Researcher: The target is the PqqD family protein from Ructibacterium gallinarum: MENDGSMRRATEERGMALRIKHGFILKEIAGEYYAIPVDESYESFGAMIALNETGAFLWQELETECSVSALQEALVKKYGIEDALAGKAVQGFLDSLREKSLLEGEAR

The starting nanobody, numbered sequentially along the chain, is: QVQLVESGGGSVQAGGSLRLSCAASGSTFSIVTMGWFRQAPGKEREGVAALATRSGSTYYADSVKGRFTVSLDNAKNTVYLQMNSLKPEDTALYYCAAGRIIRIYGPSPSDYDYWGQGTQVTVSA

Modeller: Every structure and binding outcome here is a computational prediction rather than a measurement.

Researcher: The first round is I104→F, in the nanobody's CDR3. What happens?

Modeller: Predicted binding is much stronger. I104 already lies among the target's I49, L51, F93, S96 and K100, with its backbone hydrogen-bonded to A50, S96 and K100. Phenylalanine keeps all this and also reaches target W59 and L97, so the larger ring probably fills this mostly hydrophobic pocket better. This design becomes the template for further mutations.

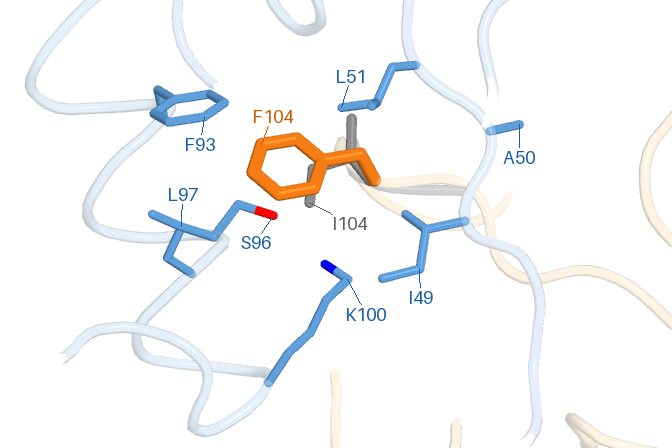
I104→F among target I49, L51, F93 and L97, with the old side chain gray, the new one orange and target residues blue. Here and below, any dashes link polar atoms that lie close in one sampled model; the text goes by what most predictions agree on, which may be fewer bonds.

Researcher: What about R103→K with Y105→F, on either side of that phenylalanine?

Modeller: The pair is far less likely to bind, by the model, and is dropped. In the template, R103 only grazes target A50 and K100, while Y105 rests against target N52 and F93. Both mutations are conservative, yet no reliable complex emerges, and the contacts don't explain why.

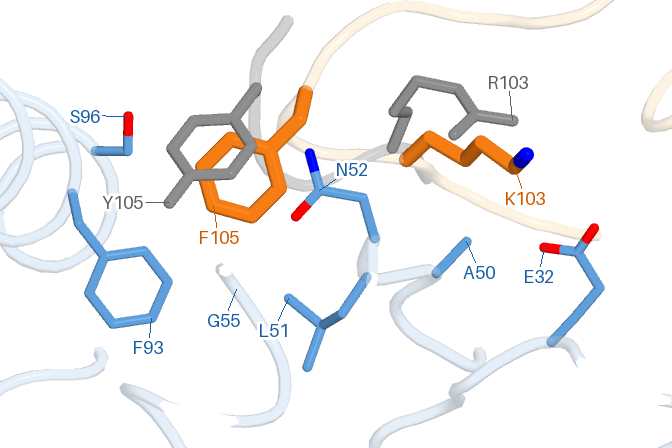
R103→K and Y105→F, with target E32, A50, N52 and F93.

Researcher: And Y105→M alone?

Modeller: Predicted binding is weaker, so tyrosine stays. Methionine touches target G92 in place of N52 and F93, and the nanobody's I101 loses contact with target M48. A flexible chain may cover this surface less well than tyrosine's flat ring.

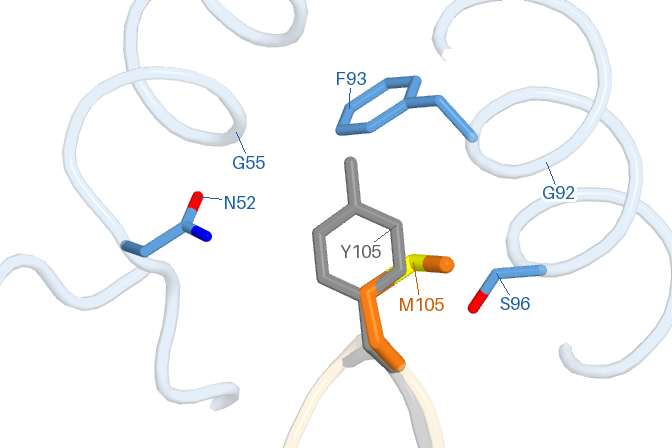
Y105→M, with target N52, G92 and F93.

Researcher: How does S55→T in CDR2 do together with F104→L?

Modeller: They make predicted binding much weaker, and neither is kept. Threonine sits against target F45 as serine does. Leucine stays in the pocket but no longer reaches target I49 or W59, and the nanobody's R54 loses its hydrogen bond to target Y42. Poorer pocket filling is plausible, though this round cannot separate the mutations.

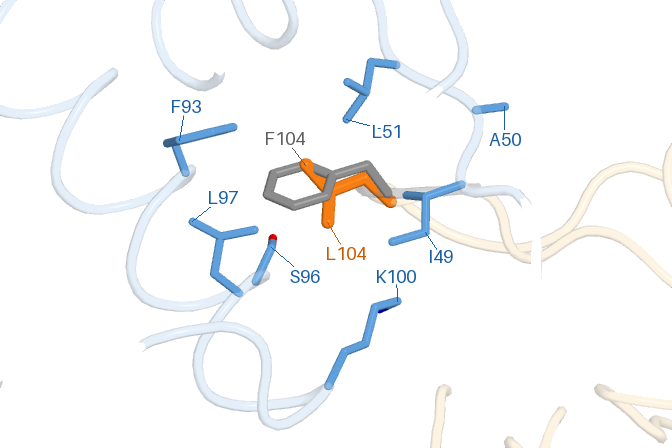
F104→L, with target I49, L51, F93 and L97.

Researcher: Next is R54→E, also in CDR2.

Modeller: By the model, that variant is much less likely to bind, so arginine stays. R54 hydrogen-bonds to the backbone of target Y42 and lies along E43, S44, F45 and G46. With glutamate there is no dependable pose. It cannot donate that bond, and its negative charge may also sit badly near target E43.

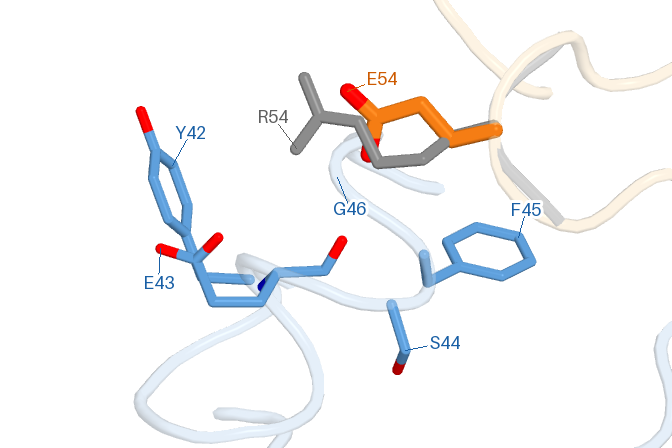
R54→E laid onto the template's pose, with target Y42 through G46.

Researcher: Suppose both arginines become tyrosine, R54→Y and R103→Y?

Modeller: Predicted binding is far weaker, and the template stands. The model cannot place this variant with confidence. A rigid ring may be unable to reproduce R54's reach to the backbone of target Y42, but the mutation at 103 could also contribute.

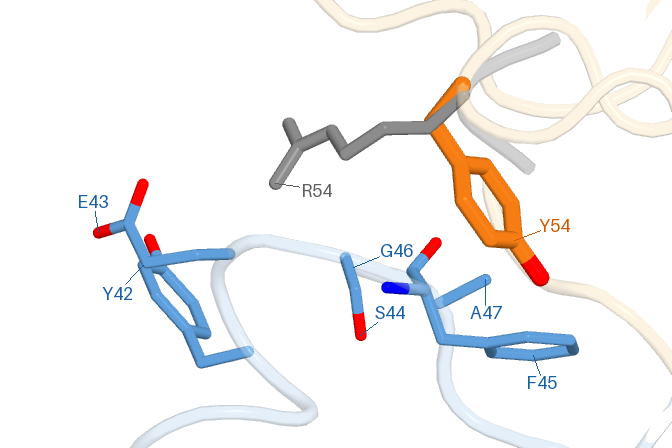
R54→Y laid onto the template's pose, with target Y42 through A47.

Researcher: What does F104→V do?

Modeller: It leaves the nanobody much less likely to bind, by the model, and is discarded. Valine keeps the backbone bond to target A50 and touches L51 and F93, but loses I49, W59, S96, L97 and K100. The whole pose shifts, and the nanobody's S57 loses its hydrogen bond to target K100. Valine seems too short to anchor the loop.

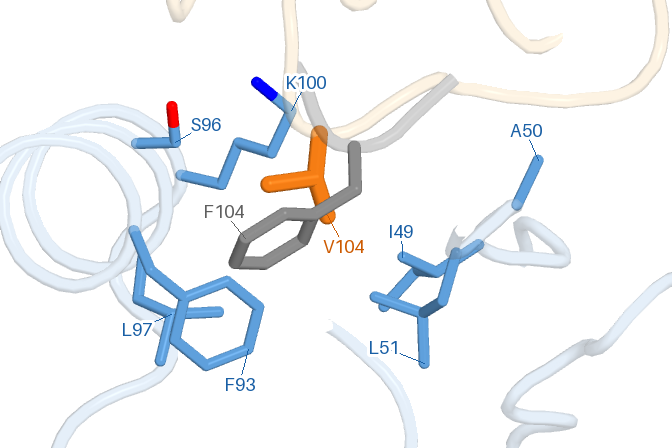
F104→V, with target A50, L51, F93 and L97.

Researcher: And F104→L, this time with serine at 55?

Modeller: Predicted binding is much weaker, so F104 stays. No trustworthy pose replaces the ring's fit between target I49, F93 and L97. Leucine alone is therefore enough for a large loss, which suggests that the pocket needs size and shape as well as hydrophobicity.

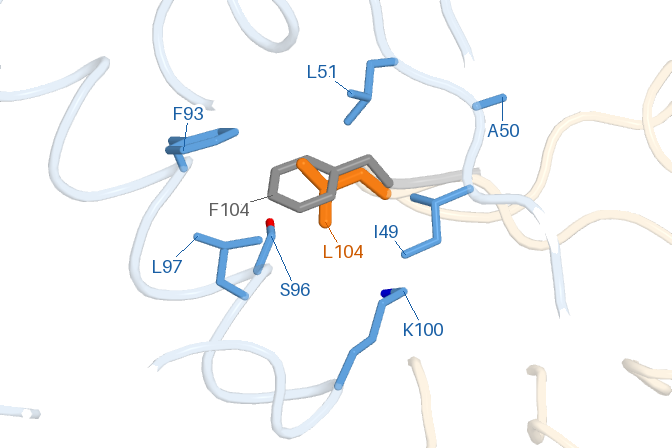
F104→L, with target I49, L51, F93 and L97.

Researcher: How about S55→R with I102→T in CDR3?

Modeller: The model makes this pair far less likely to bind, and it is set aside. In the template, S55 touches target F45, while I102 rests on target F45 and A47 and pairs its backbone with M48 and A50. The variant has no convincing pose. Adding a bulky charge or removing nonpolar surface beside F45 could each be responsible.

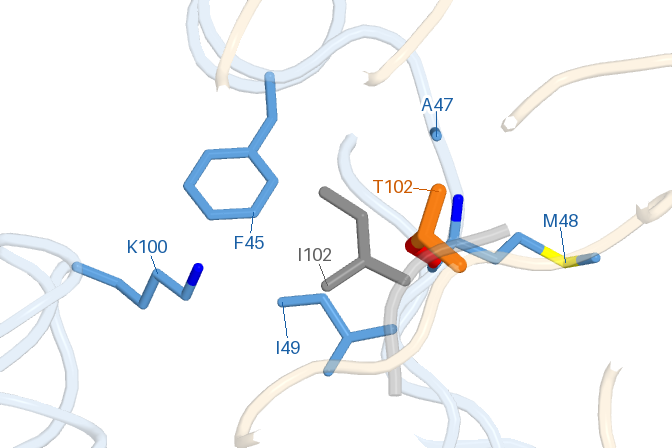
I102→T, with target F45, A47 and M48.

Researcher: Then S57→H in CDR2, with Y105→D?

Modeller: Predicted binding weakens, and the template is unchanged. Histidine still touches target K100, trading serine's hydrogen bond to that residue's backbone for one to target S101. Aspartate leaves target F93 and only brushes N52, and the nanobody's F104 loses its backbone bond to target A50. Some contacts form elsewhere, but losing the ring at 105 may outweigh them; neither mutation is isolated here.

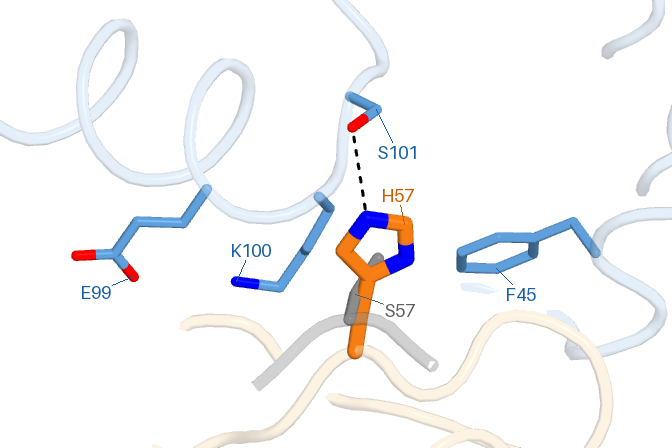
S57→H, with target E99, K100 and S101.

Researcher: What is the result for F104→T?

Modeller: The nanobody is far less likely to bind, by the model, so phenylalanine remains. No reliable arrangement with the target appears. Threonine is small and carries a hydroxyl, so it would presumably underfill the pocket and put a polar group among target I49, L51 and W59.

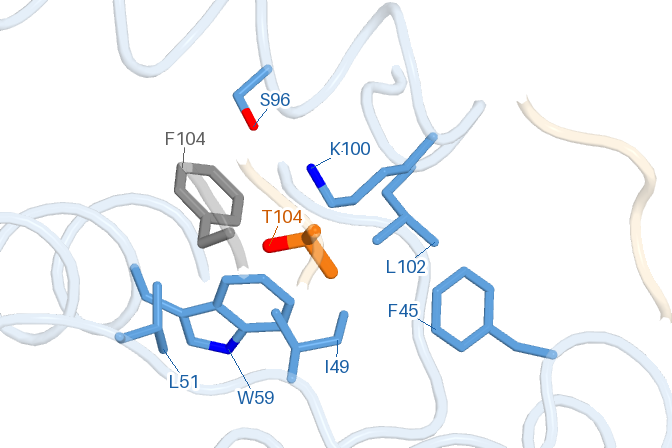
F104→T laid onto the template's pose, with target I49, L51 and W59.

Researcher: And I101→V, in CDR3?

Modeller: Predicted binding is weaker, so isoleucine stays. I101 lies across target Y34, M48 and A50, all in strands. Valine, one carbon shorter, keeps Y34 and M48 but misses A50. That lost reach may be the cost, even though the nanobody's R54 gains a hydrogen bond to the backbone of target E43.

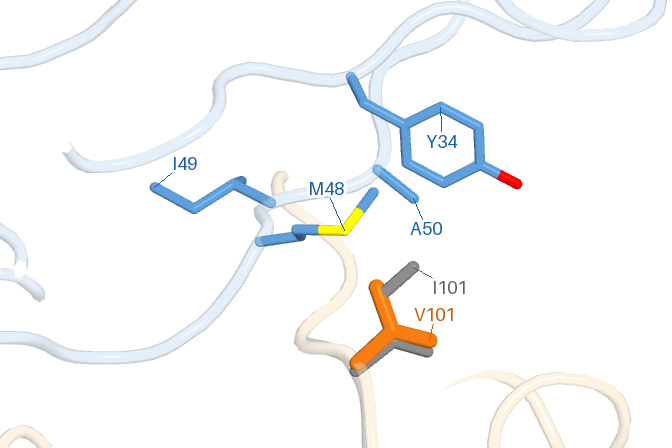
I101→V, with target Y34, M48 and A50.

Researcher: What comes of V32→T in CDR1 with I102→L?

Modeller: This pair is more likely to bind, by the model, and becomes the template. Threonine adds target G46 to valine's contact with A47. Leucine keeps the backbone bonds to target M48 and A50, while its packing moves from F45 and A47 to K100. Nearby, the nanobody's R100 gains a backbone bond to target M48, and its R103 forms a salt bridge with target E32. CDR3 may sit better along the target's strand, although I101 loses target M48 and F104 loses target W59. Neither mutation can be credited alone.

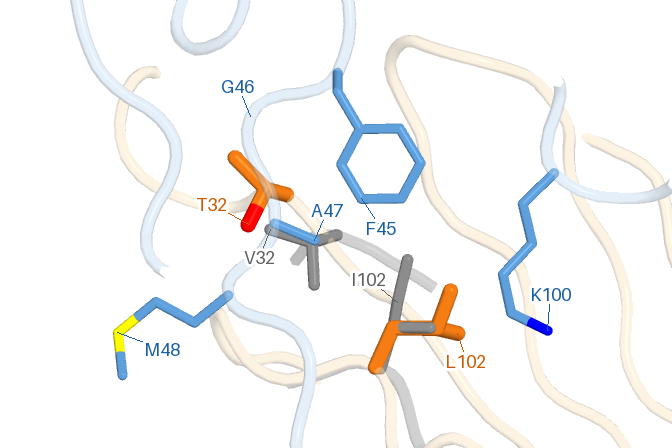
V32→T and I102→L, with target F45, G46, A47, M48 and K100.

Researcher: On that template, what does S55→I do?

Modeller: Predicted binding is about the same, and serine is retained. Isoleucine touches target F45 just as serine does, so its extra nonpolar bulk apparently finds nothing more to cover.

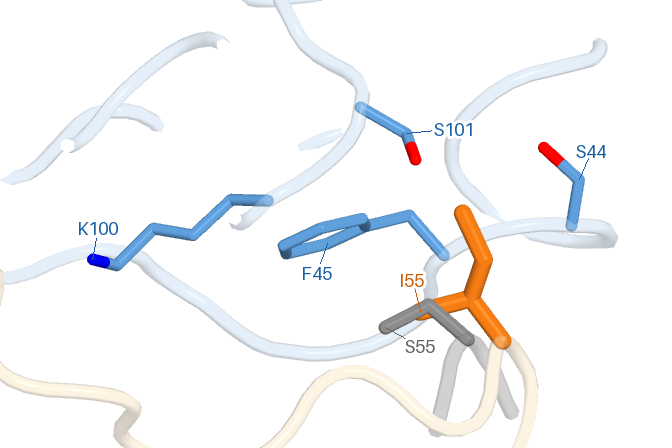
S55→I, with target S44, F45 and K100.

Researcher: And S57→Y?

Modeller: Predicted binding is stronger, and this becomes the template. Serine here hardly reaches target E99 and K100, whereas tyrosine packs against both of these helix residues. Its broad ring probably lies along the nonpolar stems of their charged side chains. The nanobody's R54 also gains packing against target Y42.

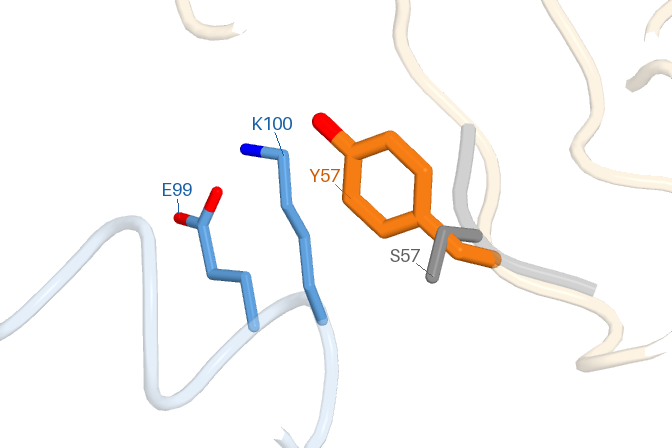
S57→Y, with target E99 and K100.

Researcher: What about I101→M with F104→Y?

Modeller: Together they are much less likely to bind, by the model, and are not carried forward. Methionine keeps target Y34 and adds M48 and A50. Tyrosine holds target L51 and F93 but loses its packing against I49, S96, L97 and K100. The pocket may have no place for a hydroxyl, though methionine's share in the result is unknown.

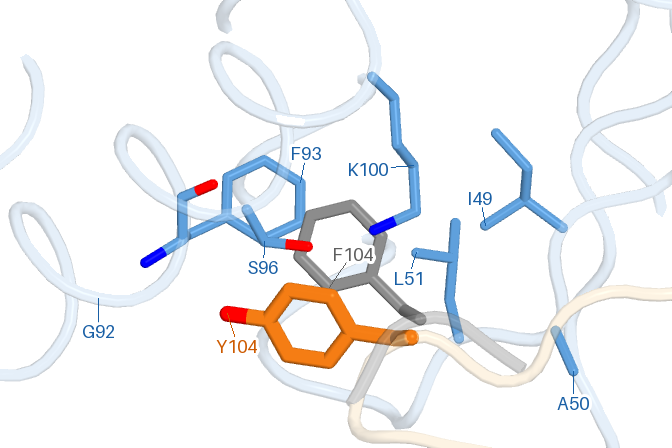
F104→Y, with target I49, L51, F93 and K100.

Researcher: And R100→M with R103→Y, both in CDR3?

Modeller: Predicted binding is far weaker, so both arginines stay. The template's R100 bonds to target M48 through its backbone, and R103 pairs with target E32 and touches A50. The variant has no credible pose. Tyrosine cannot make that salt bridge, but earlier pairs that replace R103 also lose their pose on a template without it, so it is at most a partial explanation.

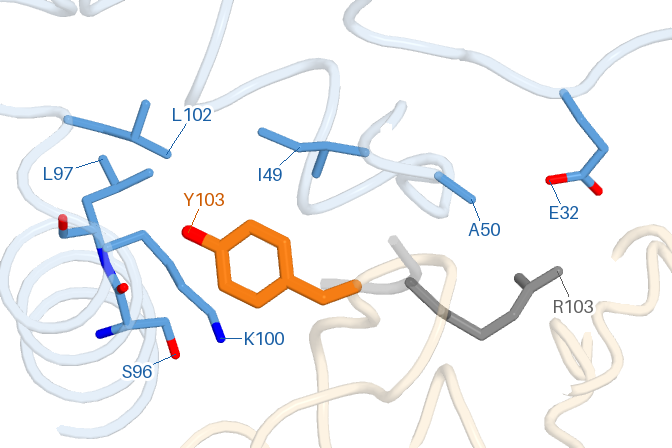
R103→Y, with target E32, I49 and A50.

Researcher: Which design comes out best overall?

Modeller: The one carrying V32→T, S57→Y, I102→L and I104→F. Its interface is modelled with confidence, and its predicted binding is much stronger than that of the starting nanobody.

Its sequence is: QVQLVESGGGSVQAGGSLRLSCAASGSTFSITTMGWFRQAPGKEREGVAALATRSGYTYYADSVKGRFTVSLDNAKNTVYLQMNSLKPEDTALYYCAAGRILRFYGPSPSDYDYWGQGTQVTVSA

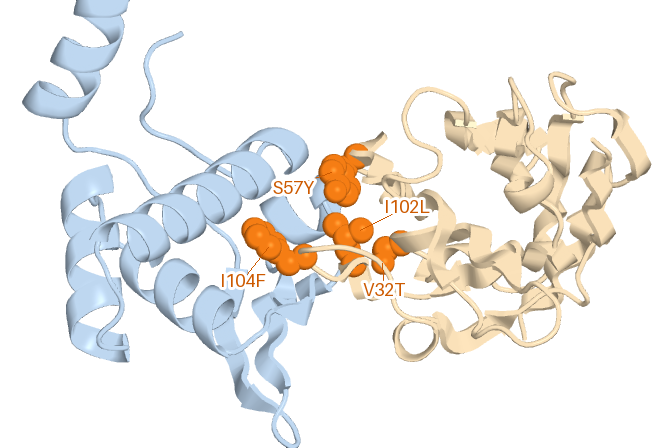
The whole final complex, with the target pale blue, the nanobody pale orange and side chains that differ from the start as orange spheres.

Researcher: So what does this target want from a binder?

Modeller: The predictions favor, above all, phenylalanine at nanobody position 104, in the pocket formed by target I49, L51, F93 and L97. Around it, CDR3 runs along the target's strand, with the backbones of 100, 102 and 104 bonded to target M48 and A50. The favored side chains are isoleucine at 101, against target Y34, leucine at 102, beside target F45 and K100, and arginine at 103, facing target E32. Leucine's support comes only together with threonine at 32, over target G46 and A47, and R103 is never mutated alone.

In CDR2, the predictions favor arginine at 54, reaching the backbone of target Y42, and tyrosine at 57, against target E99 and K100. Position 55 accepts serine or isoleucine. Tyrosine at 105 is worth keeping, since every variant replacing it fares worse, although it is not among the final design's contacts.

They argue against smaller or polar residues at 104, a negative charge at 54, valine at 101 and methionine at 105. Tyrosine at 104 and threonine at 102 also look risky, though each appears only alongside another mutation.